An antibody facing this site on the phytocyanin domain of early nodulin-like protein 1, from rice (Oryza sativa subsp. japonica), meets two kinds of chemistry at once. Aromatic and aliphatic side chains lie close to charged ones, and covering the greasy surface can strip water from polar groups that then need new partners. None of the binders described here has been made or tested, so their structures and binding effects are all predictions.

Target sequence: YVFYAGGRDGWVVDPAESFNYWAERNRFQVNDTIVFLHDDEVGGSVLQVTEGDFDTCSTGNPVQRLEDVAAGRSVFRFDRSGPFFFISGDEDRCQKGQKLYIIVMA

Starting antibody Fv: VH: QVQLQESGPGLVKPSQTLSLTCSFSGFSLPPDAISLGWIRQPSGKGLEWLAHITLRDKKFYNPSLKSRLTISKDTSKNQVSLKITSVTAADTAVYFCAHEDDTNLSLDYWGQGTLVTVSS VL: DIQMTQSTSSLSASVGDRVTITCRASQSISGELNWYQQKPGKAVKLLIYYASHLQSGVPSRFSGSGSGTDYTLTISSLQQEDFATYFCQQDFSSAWTFGQGTKLEIK

Backbone model:
Amino acid sequence: YVFYAGGRDGWVVDPAESFNYWAERNRFQVNDTIVFLHDDEVGGSVLQVTEGDFDTCSTGNPVQRLEDVAAGRSVFRFDRSGPFFFISGDEDRCQKGQKLYIIVMA
Amino acid sequence: QVQLQESGPGLVKPSQTLSLTCSFSGFSLPPDAISLGWIRQPSGKGLEWLAHITLRDKKFYNPSLKSRLTISKDTSKNQVSLKITSVTAADTAVYFCAHEDDTNLSLDYWGQGTLVTVSS
Amino acid sequence: DIQMTQSTSSLSASVGDRVTITCRASQSISGELNWYQQKPGKAVKLLIYYASHLQSGVPSRFSGSGSGTDYTLTISSLQQEDFATYFCQQDFSSAWTFGQGTKLEIK
């Protein structure tokens, strides 16, 4: 399956539906793809981080920075089960709710 | 089960405003979480997107028609409406409403369509 | 504005045939392409989303492929109920555009 994080509103600081609620109503499996629709500003970037850095919104040492496949499009394929943590490249936007925690099933 | 039903005037005179309503039901999401768009098809022709409205009344309009279009959502009535001002014969078409899937953004449910004819 | 071109407006085929319908975008759309089926008197039906993902309830004889600017819809063994008009649509931009349609007719 392909999922657009936050739906049409995309990767924003104050979505109409929180990313936590959005994630809870979806079921993610290995080989599913997640798409982040974002603007081209620093706060539009997507970082994969550890659980600790997710909790603190620490952007300095990410697991990876997601590269754009096209302007305003970051794409990630889940190649394993378990937890994945995504935050904004801007710590202030992350603290305001631009963060996403996903558990991927086998 | 999901149901979408378009409602319109059938016949409209040139220069008037065309008003369309899409009534929706059967979604597992609250009415304010439902995203709907309008697409039209002139007889024997292709599909043309007009507008769509998402969460928090976020609105997108076809740039070639933007000055003539107004989309709105009334969650208390489970309705999305479209107005097209200053109609001409070129606005004669079947008008569809369609639901945008909130995860993959495709148009997963469409209404049957309603024919609108612009004639003097 | 991203233009979608279906070069074939009408295609004749027989039940059991393998059918391929093509769609070309005026720029790369990164796989953000959907396929729809339209029959007279019926609601339009989503078949394929994100170039290659089969919508729930759609028969497995339908498949999609492509990337960049060039996309295809394939019906592996045509059935009587598959005679319809097929449209591609890009949702890469917020200004959606559709191909002009390919009418699949009985031979």

Numbering runs sequentially along each chain and follows no antibody scheme. Antibody residues are marked heavy or light, and all others belong to the target. Each variant is built on the template, the best design so far.

At the start, heavy CDR-H3 lies against target F3 and Y4, with salt bridges from heavy E100 to R8 and from heavy D102 to R25. Heavy R56 pairs with D14, while the light chain covers Y1, V2, Y4 and R73.

With light D91->E, in CDR-L3, predicted binding is improved. The aspartate only grazes target R8 and R73, and the glutamate, one methylene longer, also brushes Y4. It may fit this space better than aspartate does, though such faint contacts explain little. This variant becomes the template.

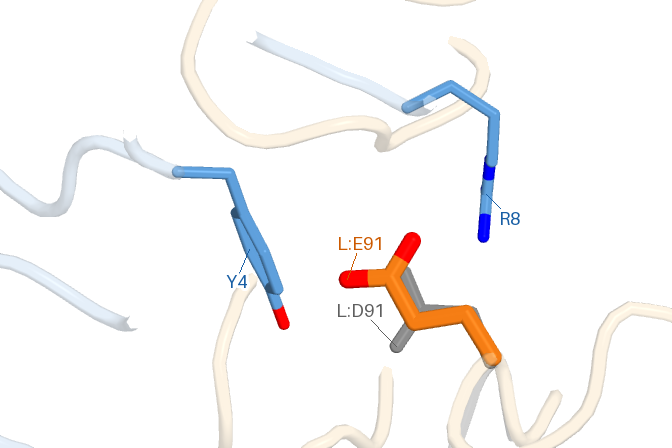
Light D91->E beside target Y4 and R8, with the old side chain in gray, the new one in orange and target residues in blue. Dashes in these pictures mark polar contacts in a single prediction; the description keeps to bonds found in a majority of the models.

Heavy K58->R together with light S94->N is predicted to diminish binding. In CDR-H2, the arginine turns a marginal contact with target D9 into a salt bridge. In CDR-L3, the asparagine hydrogen-bonds to R8 where serine has no steady partner. Both look favorable, so the contacts do not explain the result, and the template stays.

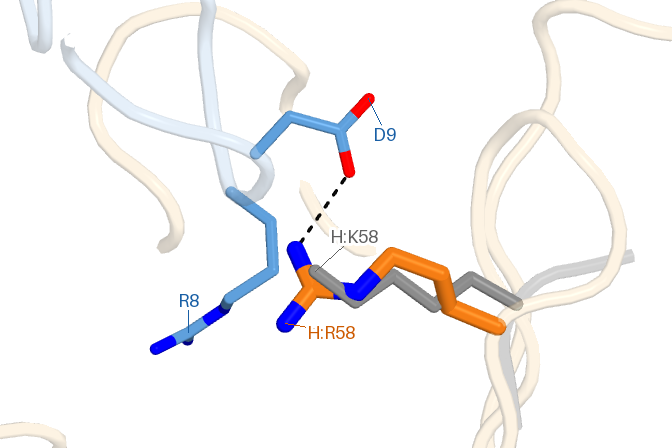
Heavy K58->R with target R8 and D9.

Predicted affinity decreases with heavy E100->D and heavy N104->Q, both in CDR-H3. The shorter acid keeps the salt bridge to target R8, and the longer amide remains at the fringe of V2 and Y4. Elsewhere, contacts appear at Y21 and R25, while heavy L55 leaves A16 and light F92 leaves A70. Reaching R8 with a shorter arm may shift the loops, but the two changes cannot be separated here. Neither is kept.

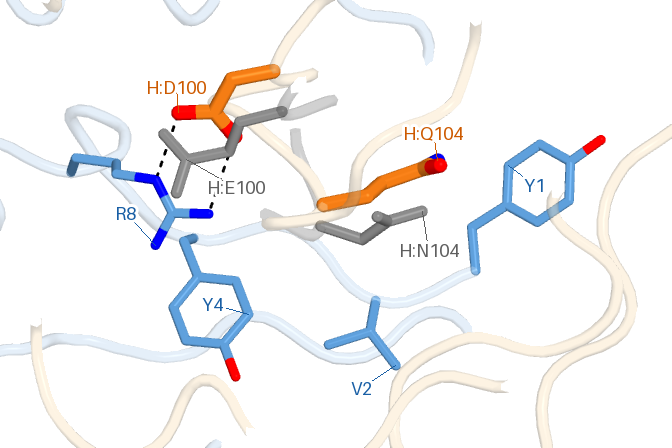
Heavy E100->D and heavy N104->Q with target Y1, V2, Y4 and R8.

Heavy T103->S leaves predicted binding unchanged. Either CDR-H3 residue rests against target F3 and makes a backbone-to-backbone hydrogen bond with Y4, and serine adds a bond to N26. The threonine methyl seems dispensable, and the new bond may only repay the cost of displacing water. The template keeps threonine.

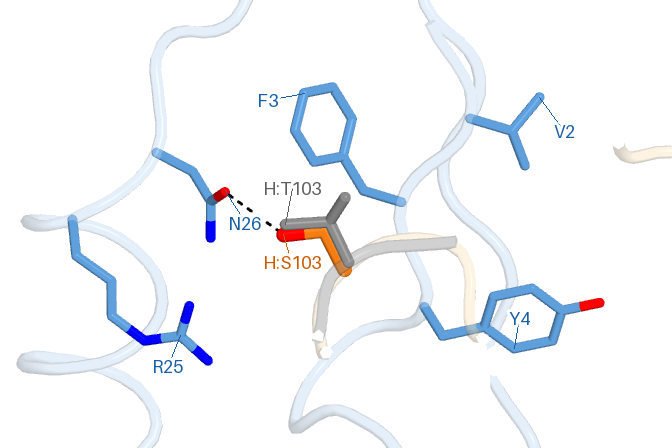
Heavy T103->S among target V2, F3, Y4, R25 and N26.

The variant carrying light W96->Q is less likely to bind, by the model. Both side chains merely skim target R8, so direct contact does not account for the loss. A large ring at this end of CDR-L3 often sits between the two variable domains, and a flexible polar amide may support the nearby loops less well. Tryptophan stays.

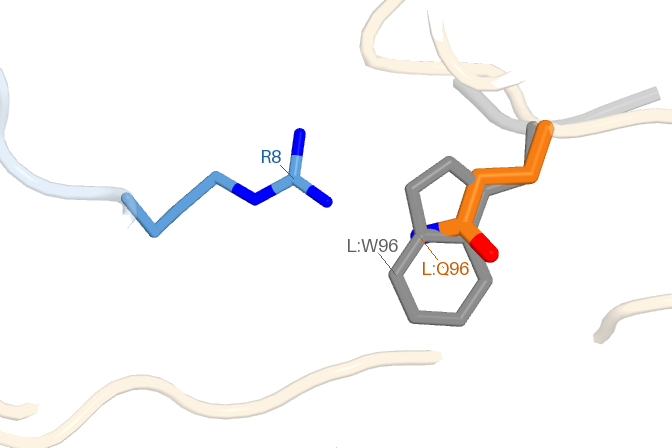
Light W96->Q near target R8.

Combining heavy L55->P, heavy N104->Q, light E91->D and light W96->L leaves predicted affinity about level. The proline gives up leucine's close contact with target A16, while neighboring heavy T54 and heavy R56 gain hydrogen bonds to D9. The glutamine reaches the backbone of V2, and both light positions remain only loosely near R8. Gains and losses may cancel, so no single change can be called harmless. None is carried forward from this variant.

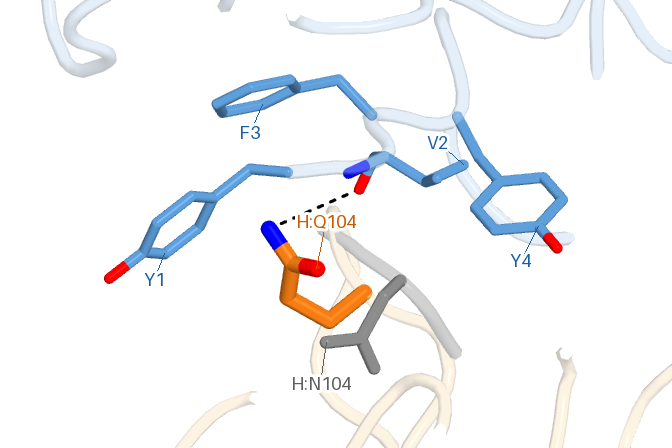
Heavy N104->Q alongside target Y1, V2, F3 and Y4.

When heavy K58->R is paired with heavy T103->S, predicted binding is essentially unchanged. Arginine forms a salt bridge with target D9, which lysine scarcely reaches, and serine adds its bond to N26 while preserving the F3 and Y4 contacts. Water competes for such polar groups, which may be why the extra bonds bring so little. The template stands.

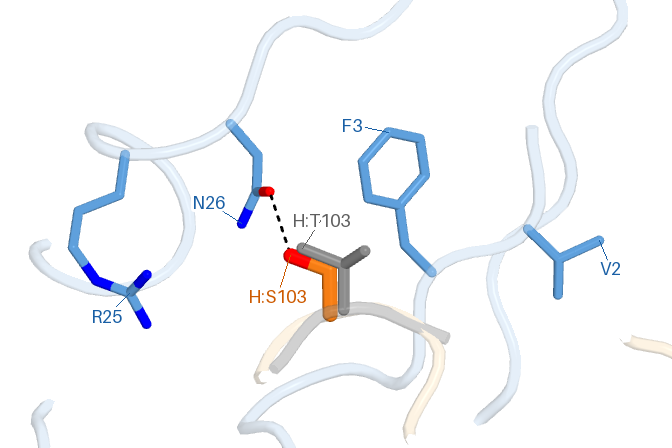
Heavy T103->S with target V2, F3, R25 and N26.

Heavy K58->R with heavy D101->N makes no clear difference to predicted affinity. The arginine lies against target D9 and pairs with its charge, and light E91 gains a salt bridge to R8. Neither aspartate nor asparagine at heavy 101 has a steady target contact, suggesting that this CDR-H3 charge plays little direct part. The pair is set aside.

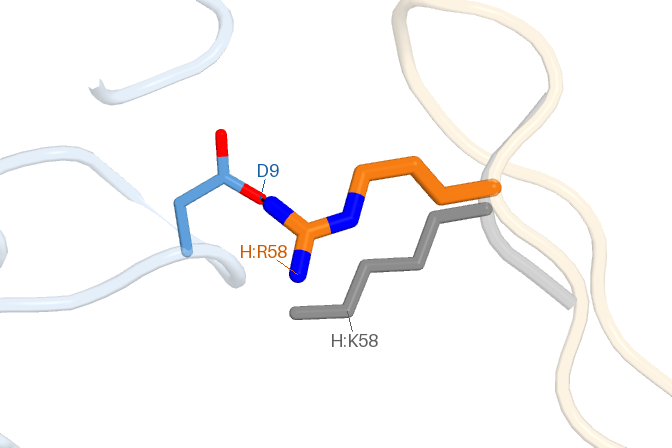
Heavy K58->R beside target D9.

After heavy L29->S, in CDR-H1, the antibody is about as likely to bind, by the model. Neither the greasy leucine nor the small polar serine holds a lasting contact with the target in this comparison, which plausibly explains the indifference. Leucine remains.

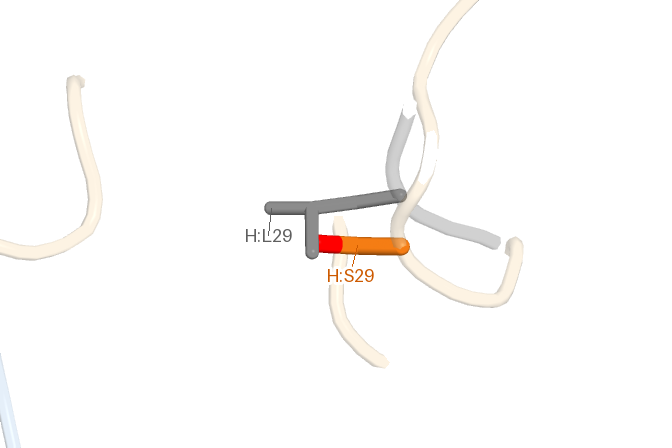
Heavy L29->S, with no target residue close enough to be drawn.

Together, heavy L55->P, heavy K58->R, heavy T103->S and light S94->N are predicted to boost binding slightly. Proline loosens the contact with target A16, while heavy T54 settles against D9 and hydrogen-bonds to it. Serine trades contact with F3 for a bond to N26. The arginine only hovers near R8, D9 and D39, and the asparagine finds no steady partner.

The bond from heavy T54 appears in both proline variants, so the constrained ring may reshape CDR-H2 toward D9. The small gain nevertheless belongs to the whole set, and all four changes enter the template.

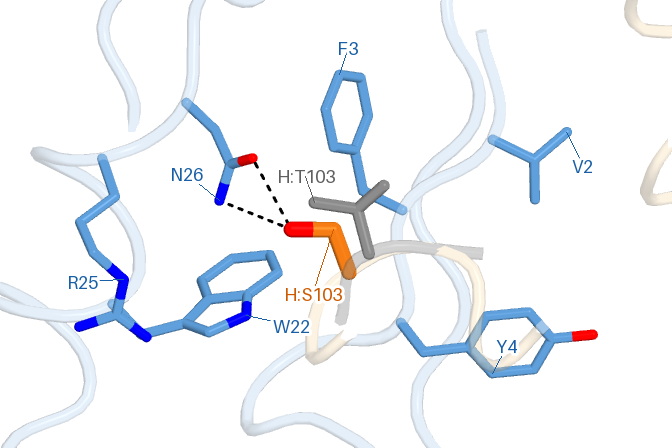
Heavy T103->S amid target V2, F3, Y4, W22, R25 and N26.

With heavy N104->F and light S30->L, predicted affinity increases. The asparagine makes only glancing contact with target V2 and Y4, whereas phenylalanine lies across Y1, V2 and F3. In CDR-L1, leucine closes on A70, which serine hardly reaches, and heavy S103 also gains a hydrogen bond to W22. Both changes put a larger nonpolar group against nonpolar surface, so added burial is a likely cause, although their shares are unknown. Both are carried forward.

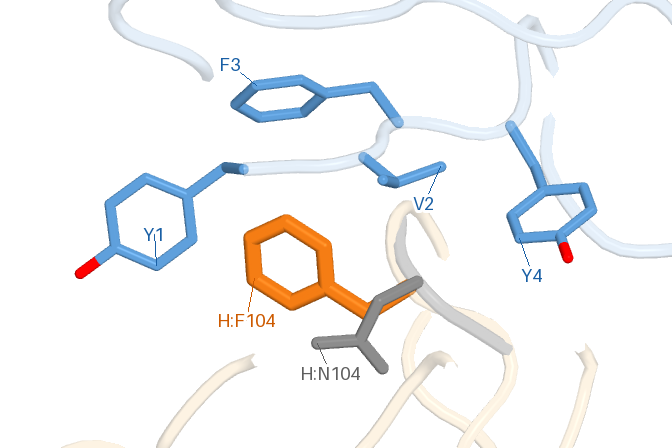
Heavy N104->F alongside target Y1, V2, F3 and Y4.

Heavy R58->Y is predicted to diminish binding sharply. In the current template the arginine forms a salt bridge with target D39. With tyrosine, the model cannot place the antibody reliably, so there are no new contacts to interpret. A bulky neutral ring may suit the acidic neighborhood of D9 and D39 much less than lysine or arginine does. Arginine is retained.

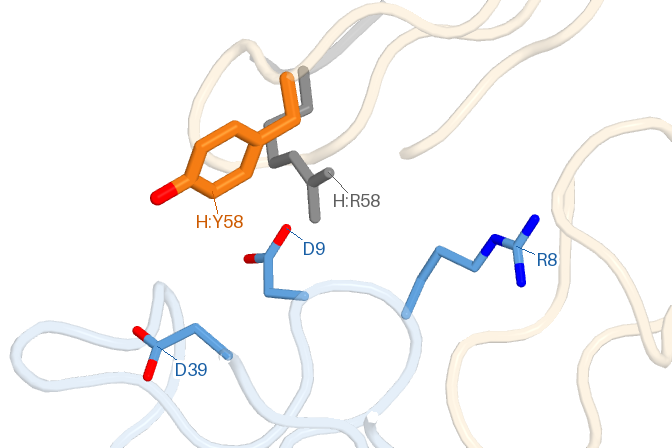
Heavy R58->Y with target R8, D9 and D39.

For heavy R56->K with light N94->W, predicted binding is reduced. Lysine preserves the arginine's bonds to target D9 and D14 but loses its contact with V12. The tryptophan, like the asparagine, has no steady target partner. Heavy R58 switches from D39 to D40, and light-chain packing at A70 and Y4 loosens. Arginine's broad, flat end may fit this loop better, but the tryptophan could equally be responsible. Both changes are dropped.

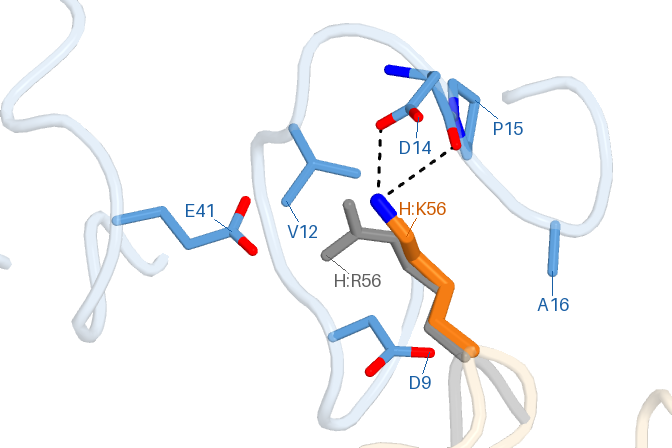
Heavy R56->K with target D9, V12, D14, P15, A16 and E41.

Light H53->D, in CDR-L2, has no appreciable effect on predicted binding. Histidine leans on target Y1 and V2, while aspartate keeps Y1 and hydrogen-bonds to the V2 backbone. That bond may be offset as heavy F104 loses V2 and heavy R58 loses its bridge to D39. The template is left as it is.

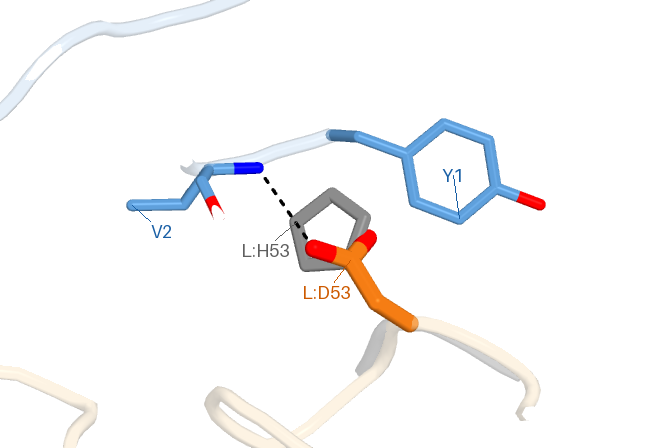
Light H53->D beside target Y1 and V2.

Light H53->N plus light E91->S makes the antibody more likely to bind, by the model. Asparagine retains the contact with target Y1 but releases V2. Serine gives up the salt bridge that glutamate makes to R8 in the template, and the backbones of light S91 and light S93 now hydrogen-bond to that arginine. A smaller side chain may let R8 nestle against the CDR-L3 backbone, though the change is not tested alone. Both changes are kept.

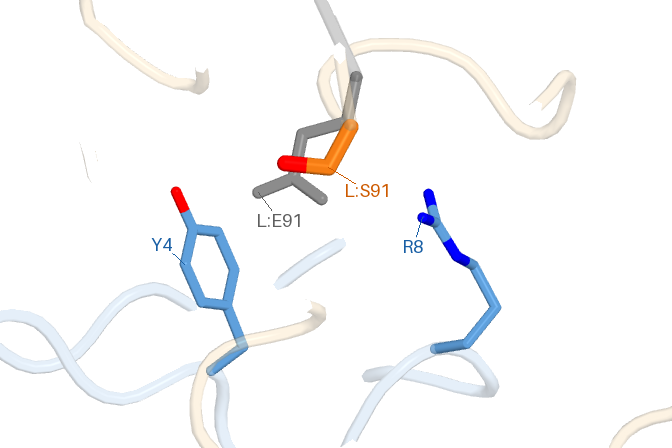
Light E91->S beside target Y4 and R8.

This last variant is the best overall, with predicted binding greatly improved over the start. It carries heavy L55->P, K58->R, T103->S and N104->F, along with light S30->L, H53->N, D91->S and S94->N.

Final antibody Fv: VH: QVQLQESGPGLVKPSQTLSLTCSFSGFSLPPDAISLGWIRQPSGKGLEWLAHITPRDRKFYNPSLKSRLTISKDTSKNQVSLKITSVTAADTAVYFCAHEDDSFLSLDYWGQGTLVTVSS VL: DIQMTQSTSSLSASVGDRVTITCRASQSILGELNWYQQKPGKAVKLLIYYASNLQSGVPSRFSGSGSGTDYTLTISSLQQEDFATYFCQQSFSNAWTFGQGTKLEIK

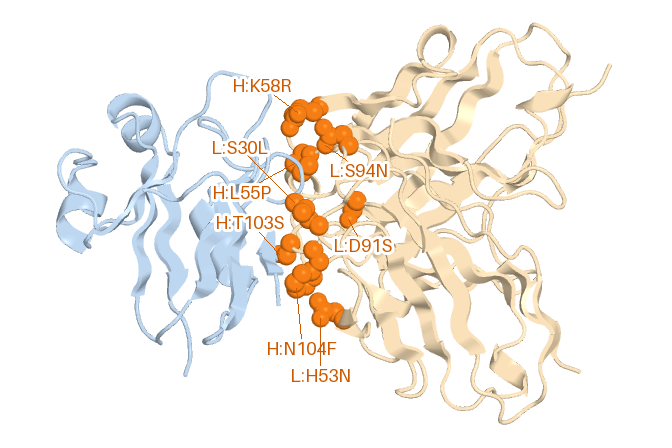
The whole final complex, with the target in pale blue, the antibody in pale orange and side chains that differ from the start as orange spheres.

The predictions favor a binder that covers the target's first four residues with aromatic and aliphatic side chains: heavy F104 on V2 and F3, heavy L105 on Y4, light Y49 on Y1 and light Y50 on V2. Beside them, a small hydroxyl residue at heavy 103 pairs its backbone with Y4, and serine there also reaches W22 and N26.

Around this patch, the favored design matches charges. Heavy E100, heavy D102 and light E32 meet target R8, R25 and R73 respectively, while arginines at heavy 56 and 58 face the acidic region around D9, supported by heavy T54. Target R8 is further surrounded by hydrogen bonds from CDR-L3, which has a small serine at light 91. Several of these preferences rest on grouped changes or on modelled contacts alone.

The predictions argue most strongly against tyrosine in place of the positive charge at heavy 58, and also against glutamine at light 96. Shortening heavy E100 or replacing heavy R56 deserves caution, though each is seen only alongside another change. An extra salt bridge or hydrogen bond is not enough reason to keep a change, since several variants gain one with no rise in predicted affinity.